Engineer: What surface does the binder cover?

Analyst: The target is an antitoxin, possibly just one domain of it. Our nanobody covers a mostly helical patch, where small hydrophobic side chains near the N-terminus lie beside an acidic stretch from later in the chain.

Engineer: Here is the target: MSSNLPLAVDIADTVARAKEKHSPVDVHAKAKELHEAYPDADATHSDIAEVLLDETKDAGVQEGDGRPGRK

And the starting nanobody: QVQLQESGGGLVQAGGSLRLSCAASGRTLSSYLIGWFRQAPGKEREFVATVYRDPRLLVYADFVKGRFTLSRDNAKNMVYLQMNSLKPEDTAVYYCGAKKNVGSLIDESYYDYWGQGTQVTVSS

Predicted structure:
Amino acid sequence: MSSNLPLAVDIADTVARAKEKHSPVDVHAKAKELHEAYPDADATHSDIAEVLLDETKDAGVQEGDGRPGRK
Amino acid sequence: QVQLQESGGGLVQAGGSLRLSCAASGRTLSSYLIGWFRQAPGKEREFVATVYRDPRLLVYADFVKGRFTLSRDNAKNMVYLQMNSLKPEDTAVYYCGAKKNVGSLIDESYYDYWGQGTQVTVSS
């Protein structure tokens, strides 16, 4: 039985913490990390990346590792 | 502001099915995360299910164990909870709530708008 609950909670917490700390989120690196951490979830790393991207944009959190000129 | 109204509750025997509906008015559901919660007598309101960033992640509490299915009809501004294989332990008032995108999915205090609730009673 797949469960997306722990994954979804961690996604939401990741973005909330980044907003509180004024830290950027490297969406693709974080999506890979989360995908590997939750093998029981019914989500691809692409699904996770899209959710992270939407959440960071809505929260006003910057994408990337915070270095100028990197993408 | 969004206004929410649940419907579809009722009395059903164990093993039966119900479909709950959450109708929204005032604003479109696409601007909010909609979650289903439930509250049995003497218990705290607990998370049941949500569509996290429709349609990407369907999220259910562990007690659901594949018995419930969410769906969403954005054109009708409706969210549905199909509940199958119902058990007496599922007896509760079911609420839909709406939140903006910041904060925990499962923490009811992050939900700003709530419906009045619909009673689900599962007899043995």

Analyst: Numbering is sequential along each chain, with no antibody scheme. Every structure and outcome here is computed, not measured, with effects inferred by comparing predicted interfaces. Each mutant is built on the incumbent, the best design so far, and judged against it.

Engineer: What does N101E in CDR3 do?

Analyst: It is predicted to destabilize the complex. The binder's Asn101 has no steady contact, and with glutamate no reliable binding pose emerges. A long acidic side chain may sit badly near the target's acids, though that is only an inference. The starting design stays.

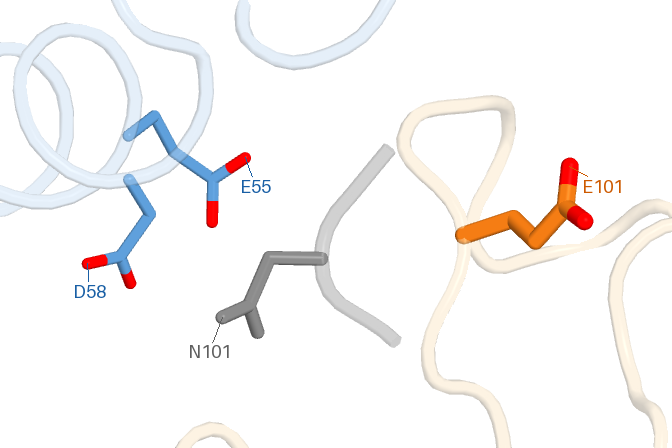
N101E laid onto the earlier pose near target Glu55 and Asp58, with the old side chain gray, the new one orange and target residues blue. The close-ups each come from a single predicted structure, whose polar contacts are dashed; the text goes by what most predictions agree on, which may be fewer bonds.

Engineer: And N101D with L105P, both in CDR3?

Analyst: That pair is predicted to boost binding and becomes the incumbent. Asp101 rests against the target's Asp54 and Glu55 and forms a backbone hydrogen bond with its Asp58, despite like charges close by. Perhaps the shorter acid fits where glutamate cannot. Leu105 lies against target Ala8, whereas proline only grazes Ala8 and Ala12 but may stiffen the loop. The binder's Arg53 also gains a salt bridge to target Asp54. Neither mutation can take the credit alone.

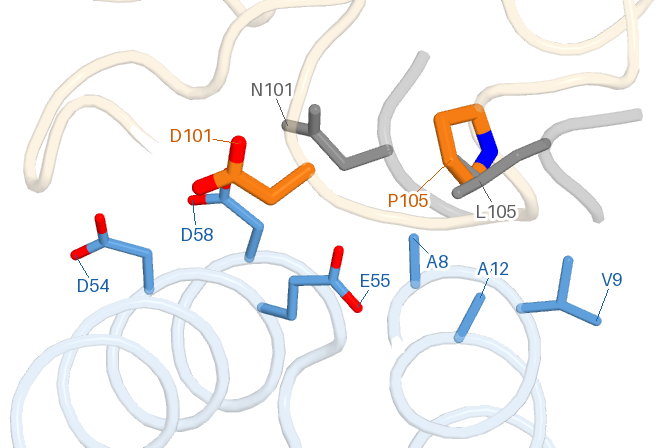
N101D and L105P with target Ala8, Val9, Ala12, Asp54, Glu55 and Asp58.

Engineer: What about I34V in CDR1 with D54S in CDR2?

Analyst: The mutant comes out ahead in the prediction, so both carry forward. Binder position 34 has no steady contact either way. The binder's Asp54 only brushes the target's Glu50 and Asp54, while serine hydrogen-bonds to Glu50. Trading a repelling charge for a hydroxyl plausibly suits this acidic spot, although the valine could contribute. Elsewhere in the binder, Val102 gains a backbone hydrogen bond to target Asp58, and Arg53 gives up its salt bridge to that residue.

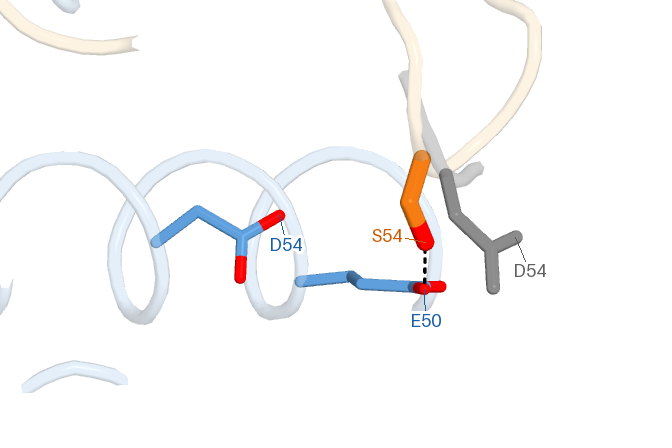
D54S beside target Glu50 and Asp54.

Engineer: How does L33I in CDR1 fare?

Analyst: It is predicted to diminish binding and is dropped. Leu33 makes no steady contact, and isoleucine just skims target Glu55. However, the binder's Arg53 switches from target Asp54 to Glu55 and Asp58, and framework Phe47 loses target Leu5. Branching next to the backbone may nudge the neighboring loops.

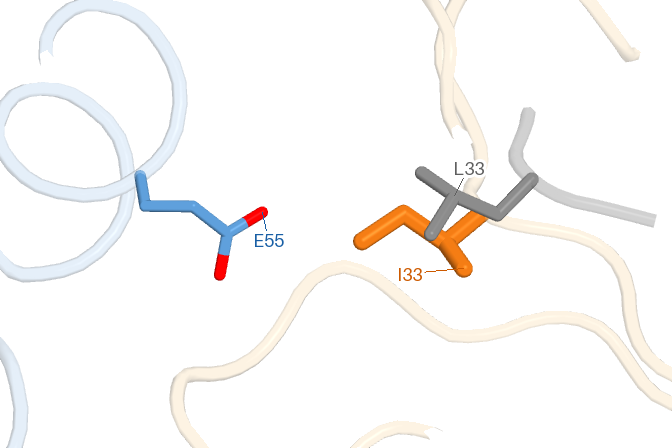
L33I near target Glu55.

Engineer: Y52F in CDR2 with V102P in CDR3?

Analyst: Together they are predicted to destabilize the complex severely. The binder's Tyr52 lies against target Ala8 and Val51, and phenylalanine adds Ile11 and Glu55. Pro102 keeps target Ala59 and reaches Val15, Ala16 and Lys19, but loses valine's backbone hydrogen bond to Asp58. Proline has no amide hydrogen to donate, which could matter, though the two effects are entangled. Broader contact is evidently no guarantee, and the incumbent stands.

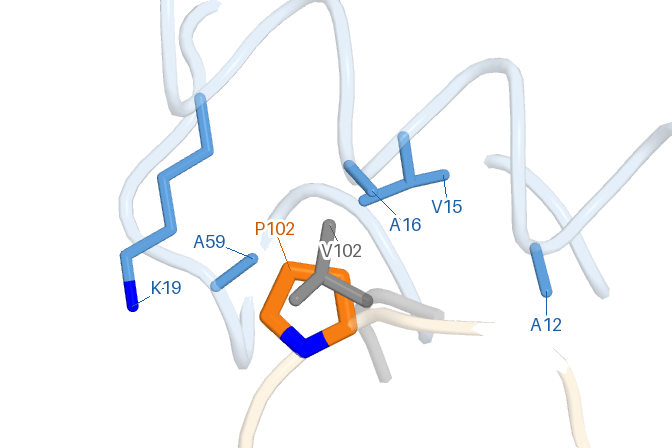
V102P, with the old binder laid onto the new pose, beside target Ala12, Val15, Ala16, Lys19 and Ala59.

Engineer: Suppose L33I is paired with E108P in CDR3.

Analyst: That mutant comes out behind in the prediction. Binder position 108 has no steady contact as either residue. Ile33 again grazes target Glu55, and the binder's Arg53 again trades target Asp54 for Asp58. This resembles L33I alone, with no sign that the proline compensates.

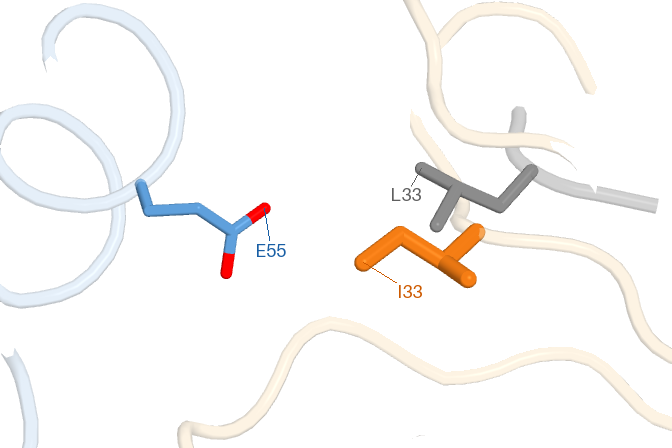
L33I and target Glu55.

Engineer: What happens with P55D in CDR2 and I106T in CDR3?

Analyst: They are predicted to diminish binding, so neither stays. The binder's Pro55 nestles against target Asp47, Glu50 and Val51, while aspartate holds no steady contact, perhaps repelled by those acids. Ile106 covers target Leu5 and Val9, but the smaller, polar threonine hardly reaches Leu5. Either loss could be responsible.

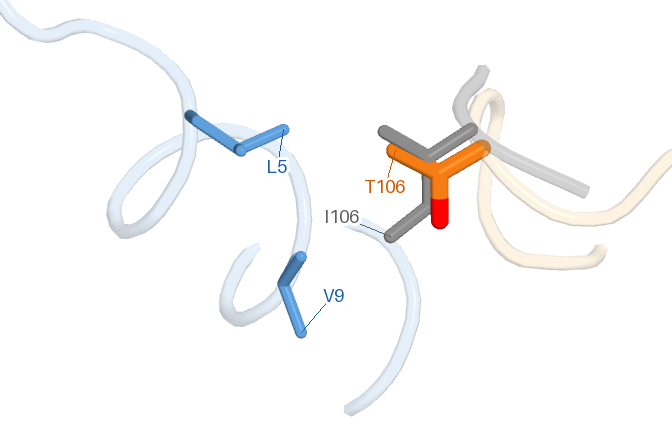
I106T beside target Leu5 and Val9.

Engineer: And Y52S in CDR2 with S104N in CDR3?

Analyst: The pair falls far behind in the prediction, with no dependable pose. In the incumbent, Tyr52 spans target Ala8 and Val51, and Ser104 lightly touches target Val9 and Ala12. Serine probably cannot fill the ring's space, and asparagine may crowd the loop, but I can't separate the two.

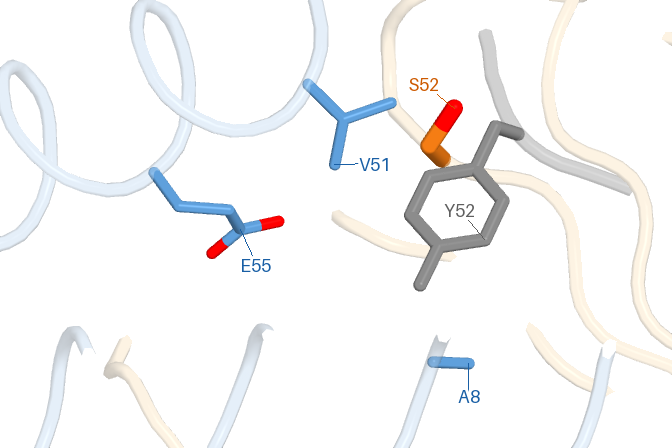
Y52S with target Ala8, Val51 and Glu55.

Engineer: What does L58I in CDR2 do?

Analyst: It is predicted to stabilize the complex, and this mutant becomes the incumbent. Leucine and isoleucine make the same backbone hydrogen bond to target Asn4, so the contacts don't explain the gain. Isoleucine favors an extended backbone and might steady that segment.

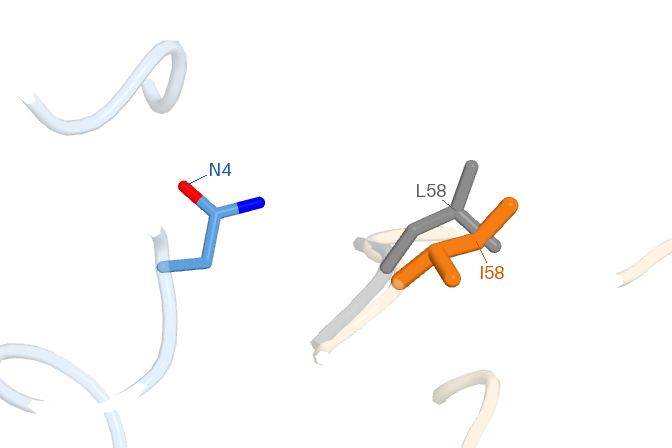
L58I next to target Asn4.

Engineer: How about Y110K in CDR3?

Analyst: The lysine is predicted to diminish binding and is not kept. Neither residue has a steady target contact, yet the binder's Asp101 pulls away from target Asp54 and Glu55, and its Arg53 picks up target Asp58. The tyrosine may support the loop's shape. An acidic target does not make every added positive charge useful.

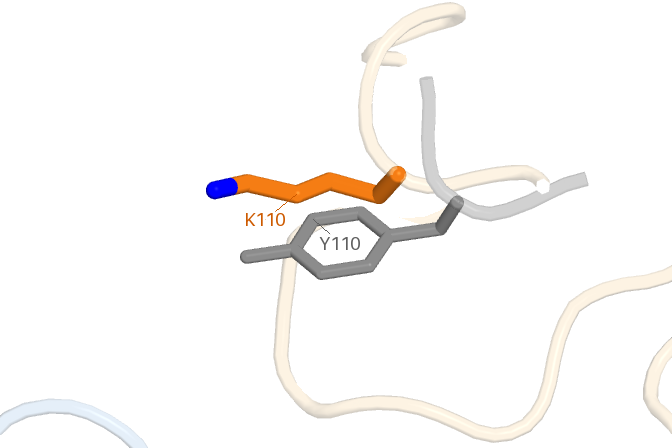
Y110K, with no target residue close enough to be drawn.

Engineer: G103Q with S104G, neighbors in CDR3?

Analyst: They are predicted to destabilize the complex greatly. The incumbent's Gly103 skims target Ala12 and Glu55, with Ser104 beside target Val9 and Ala12. The mutant has no trustworthy pose to inspect. Glutamine may be too bulky for this turn, and moving the glycine along could change how the loop bends.

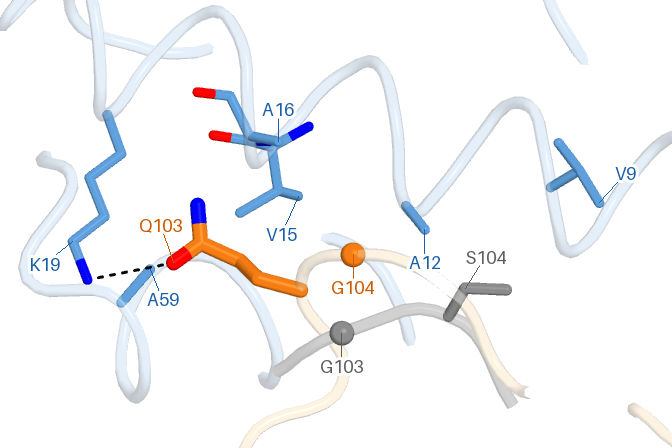
G103Q and S104G with target Val9, Ala12, Val15, Ala16, Lys19 and Ala59.

Engineer: What if G103Q comes with L33I instead?

Analyst: That also ends up far behind in the prediction, again without a settled pose. Ser104 is intact here, which adds to the suspicion that binder position 103 needs glycine's small size or flexibility. Still, L33I is unfavorable alone, so glutamine may not bear all the blame.

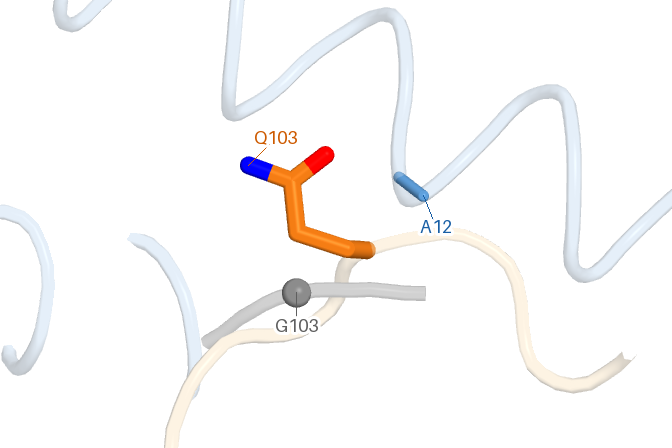
G103Q near target Ala12.

Engineer: And I106T by itself?

Analyst: Predicted binding is sharply diminished. Threonine keeps target Leu5 but loses Val9, and the binder's Val102 loses its backbone hydrogen bond to target Asp58. With the mutation isolated, the likely reading is that isoleucine's hydrophobic reach anchors CDR3. The earlier pairing with P55D shows a smaller drop, but against a different incumbent.

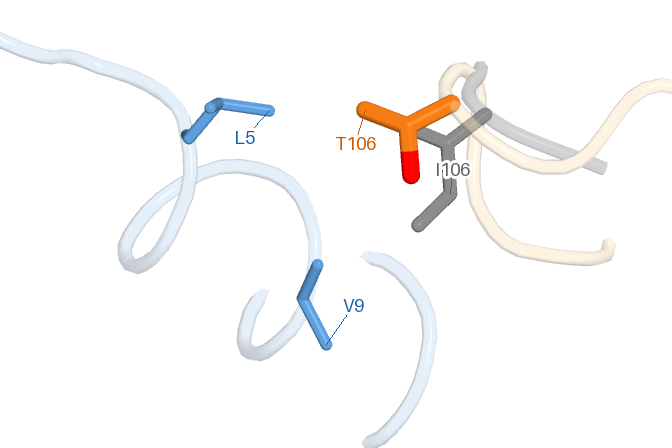
I106T with target Leu5 and Val9.

Engineer: How do Y52F and V102P fare now that the binder carries Ile58?

Analyst: Once more they are predicted to destabilize the complex severely. Tyr52 in this incumbent rests only on target Val51, and phenylalanine adds Ala8 and Glu55. Pro102 again exchanges the hydrogen bond to target Asp58 for contact with Val15, Ala16 and Lys19, while the binder's Arg53 leaves target Asp54. Ile58 does not rescue the pair.

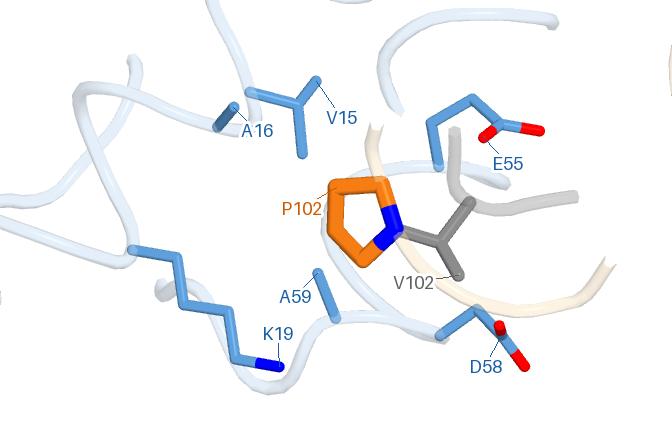
V102P with target Val15, Ala16, Lys19, Glu55, Asp58 and Ala59.

Engineer: Y52F with G103Q?

Analyst: This mutant trails by a wide margin in the prediction. The pose shifts, with Phe52 leaving target Val51 for Ala8 and Glu55, and Gln103 meeting target Ala16. The binder's Arg53 and Asp101 both lose target Asp54. Making room for glutamine may displace the binder, though the missing tyrosine hydroxyl could also matter.

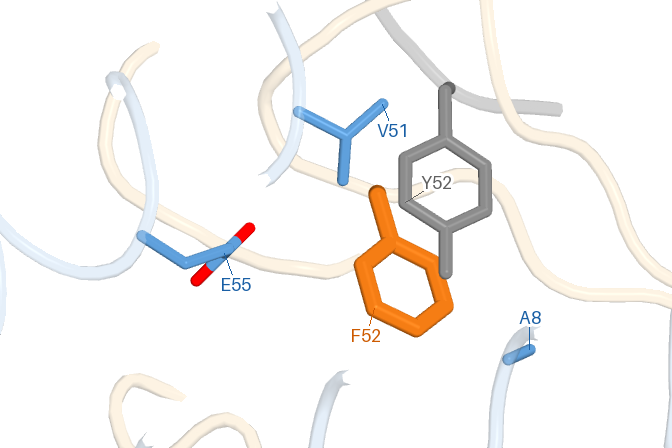
Y52F with target Ala8, Val51 and Glu55.

Engineer: And Y52F with L33I?

Analyst: They are predicted to diminish binding greatly, and the incumbent holds. The pose moves here too. Phe52 touches target Ala8, Val51 and Glu55, Ile33 grazes that same glutamate, and the binder's Arg53 swaps target Asp54 for Glu55 and Asp58. Every mutant with Phe52 shows that swap, suggesting the hydroxyl helps position the binder, but Y52F never appears alone.

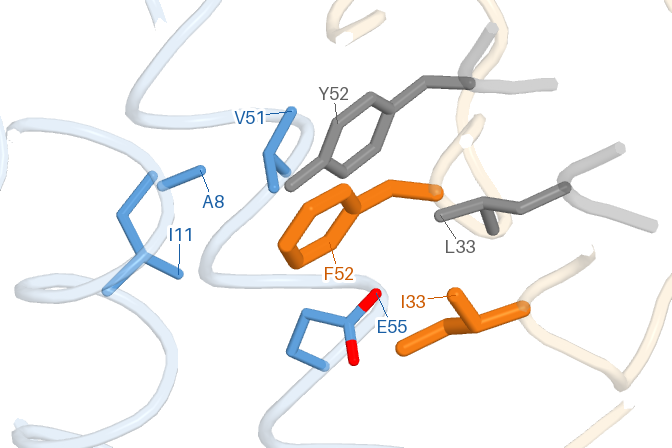
Y52F and L33I with target Ala8, Ile11, Val51 and Glu55.

Engineer: What about R53V in CDR2 with I106W in CDR3?

Analyst: The complex is predicted to be strongly destabilized, and no credible pose remains. Valine cannot replace Arg53's salt bridge to target Asp54. Tryptophan may be too large for the spot on target Leu5 and Val9 that Ile106 fills. Either could upset the fit.

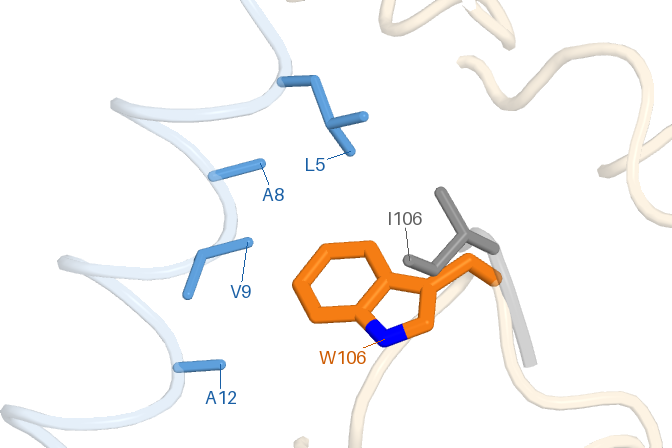
I106W with target Leu5, Ala8, Val9 and Ala12.

Engineer: P55K in CDR2 with I106L in CDR3?

Analyst: That pair comes out far behind in the prediction. Lysine loses proline's contacts with target Asp47, Glu50 and Val51, despite its complementary charge. Aspartate loses them too, so proline's compact ring probably matters more than charge. Leu106, like threonine, keeps target Leu5 but misses Val9, hinting that shape counts as well as hydrophobicity.

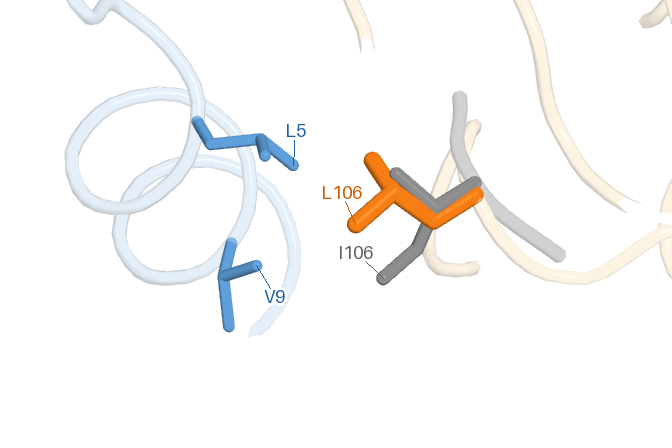
I106L beside target Leu5 and Val9.

Engineer: Which design is best overall?

Analyst: The one carrying I34V, D54S, L58I, N101D and L105P. It comes out far ahead of the start in the prediction, with a confidently modelled interface: QVQLQESGGGLVQAGGSLRLSCAASGRTLSSYLVGWFRQAPGKEREFVATVYRSPRLIVYADFVKGRFTLSRDNAKNMVYLQMNSLKPEDTAVYYCGAKKDVGSPIDESYYDYWGQGTQVTVSS

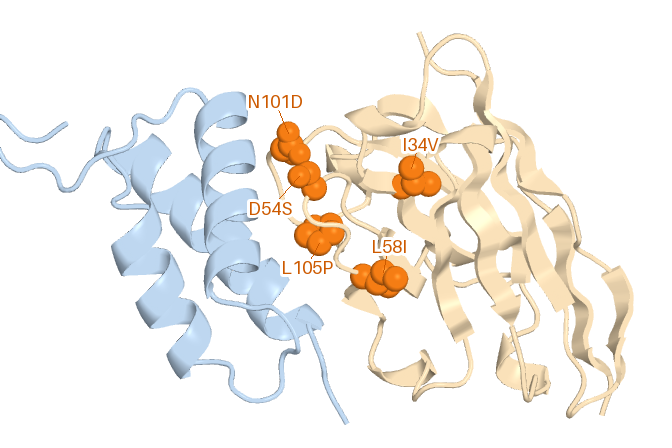
The whole final complex, with the target pale blue, the binder pale orange and side chains that differ from the start as orange spheres.

Engineer: So what does this target want from a binder?

Analyst: On the hydrophobic side, the predictions favor isoleucine at binder position 106, covering target Leu5 and Val9, with Pro105 on target Ala8. The binder's Val59 lies over target Asn4, Leu5 and Ala8, and its Ile58 holds Asn4 through the backbone.

Along the acidic stretch, they favor a CDR2 with Tyr52 on target Val51, Arg53 paired with target Asp54, a small neutral Ser54 bonding to target Glu50, and a compact Pro55 against target Asp47, Glu50 and Val51. In CDR3, Asp101 and Val102 make backbone hydrogen bonds with target Asp58, and Gly103 seems best left alone.

The predictions argue against glutamate at binder position 101, isoleucine at 33, lysine at 110 and threonine at 106. From paired mutations only, they also discourage replacing Tyr52, putting a charge at 55, proline at 102 or bulk at 103. Extra salt bridges from Arg53 to target Glu55 or Asp58 repeatedly accompany poorer predicted binding, so the placement of a contact appears to matter more than adding another.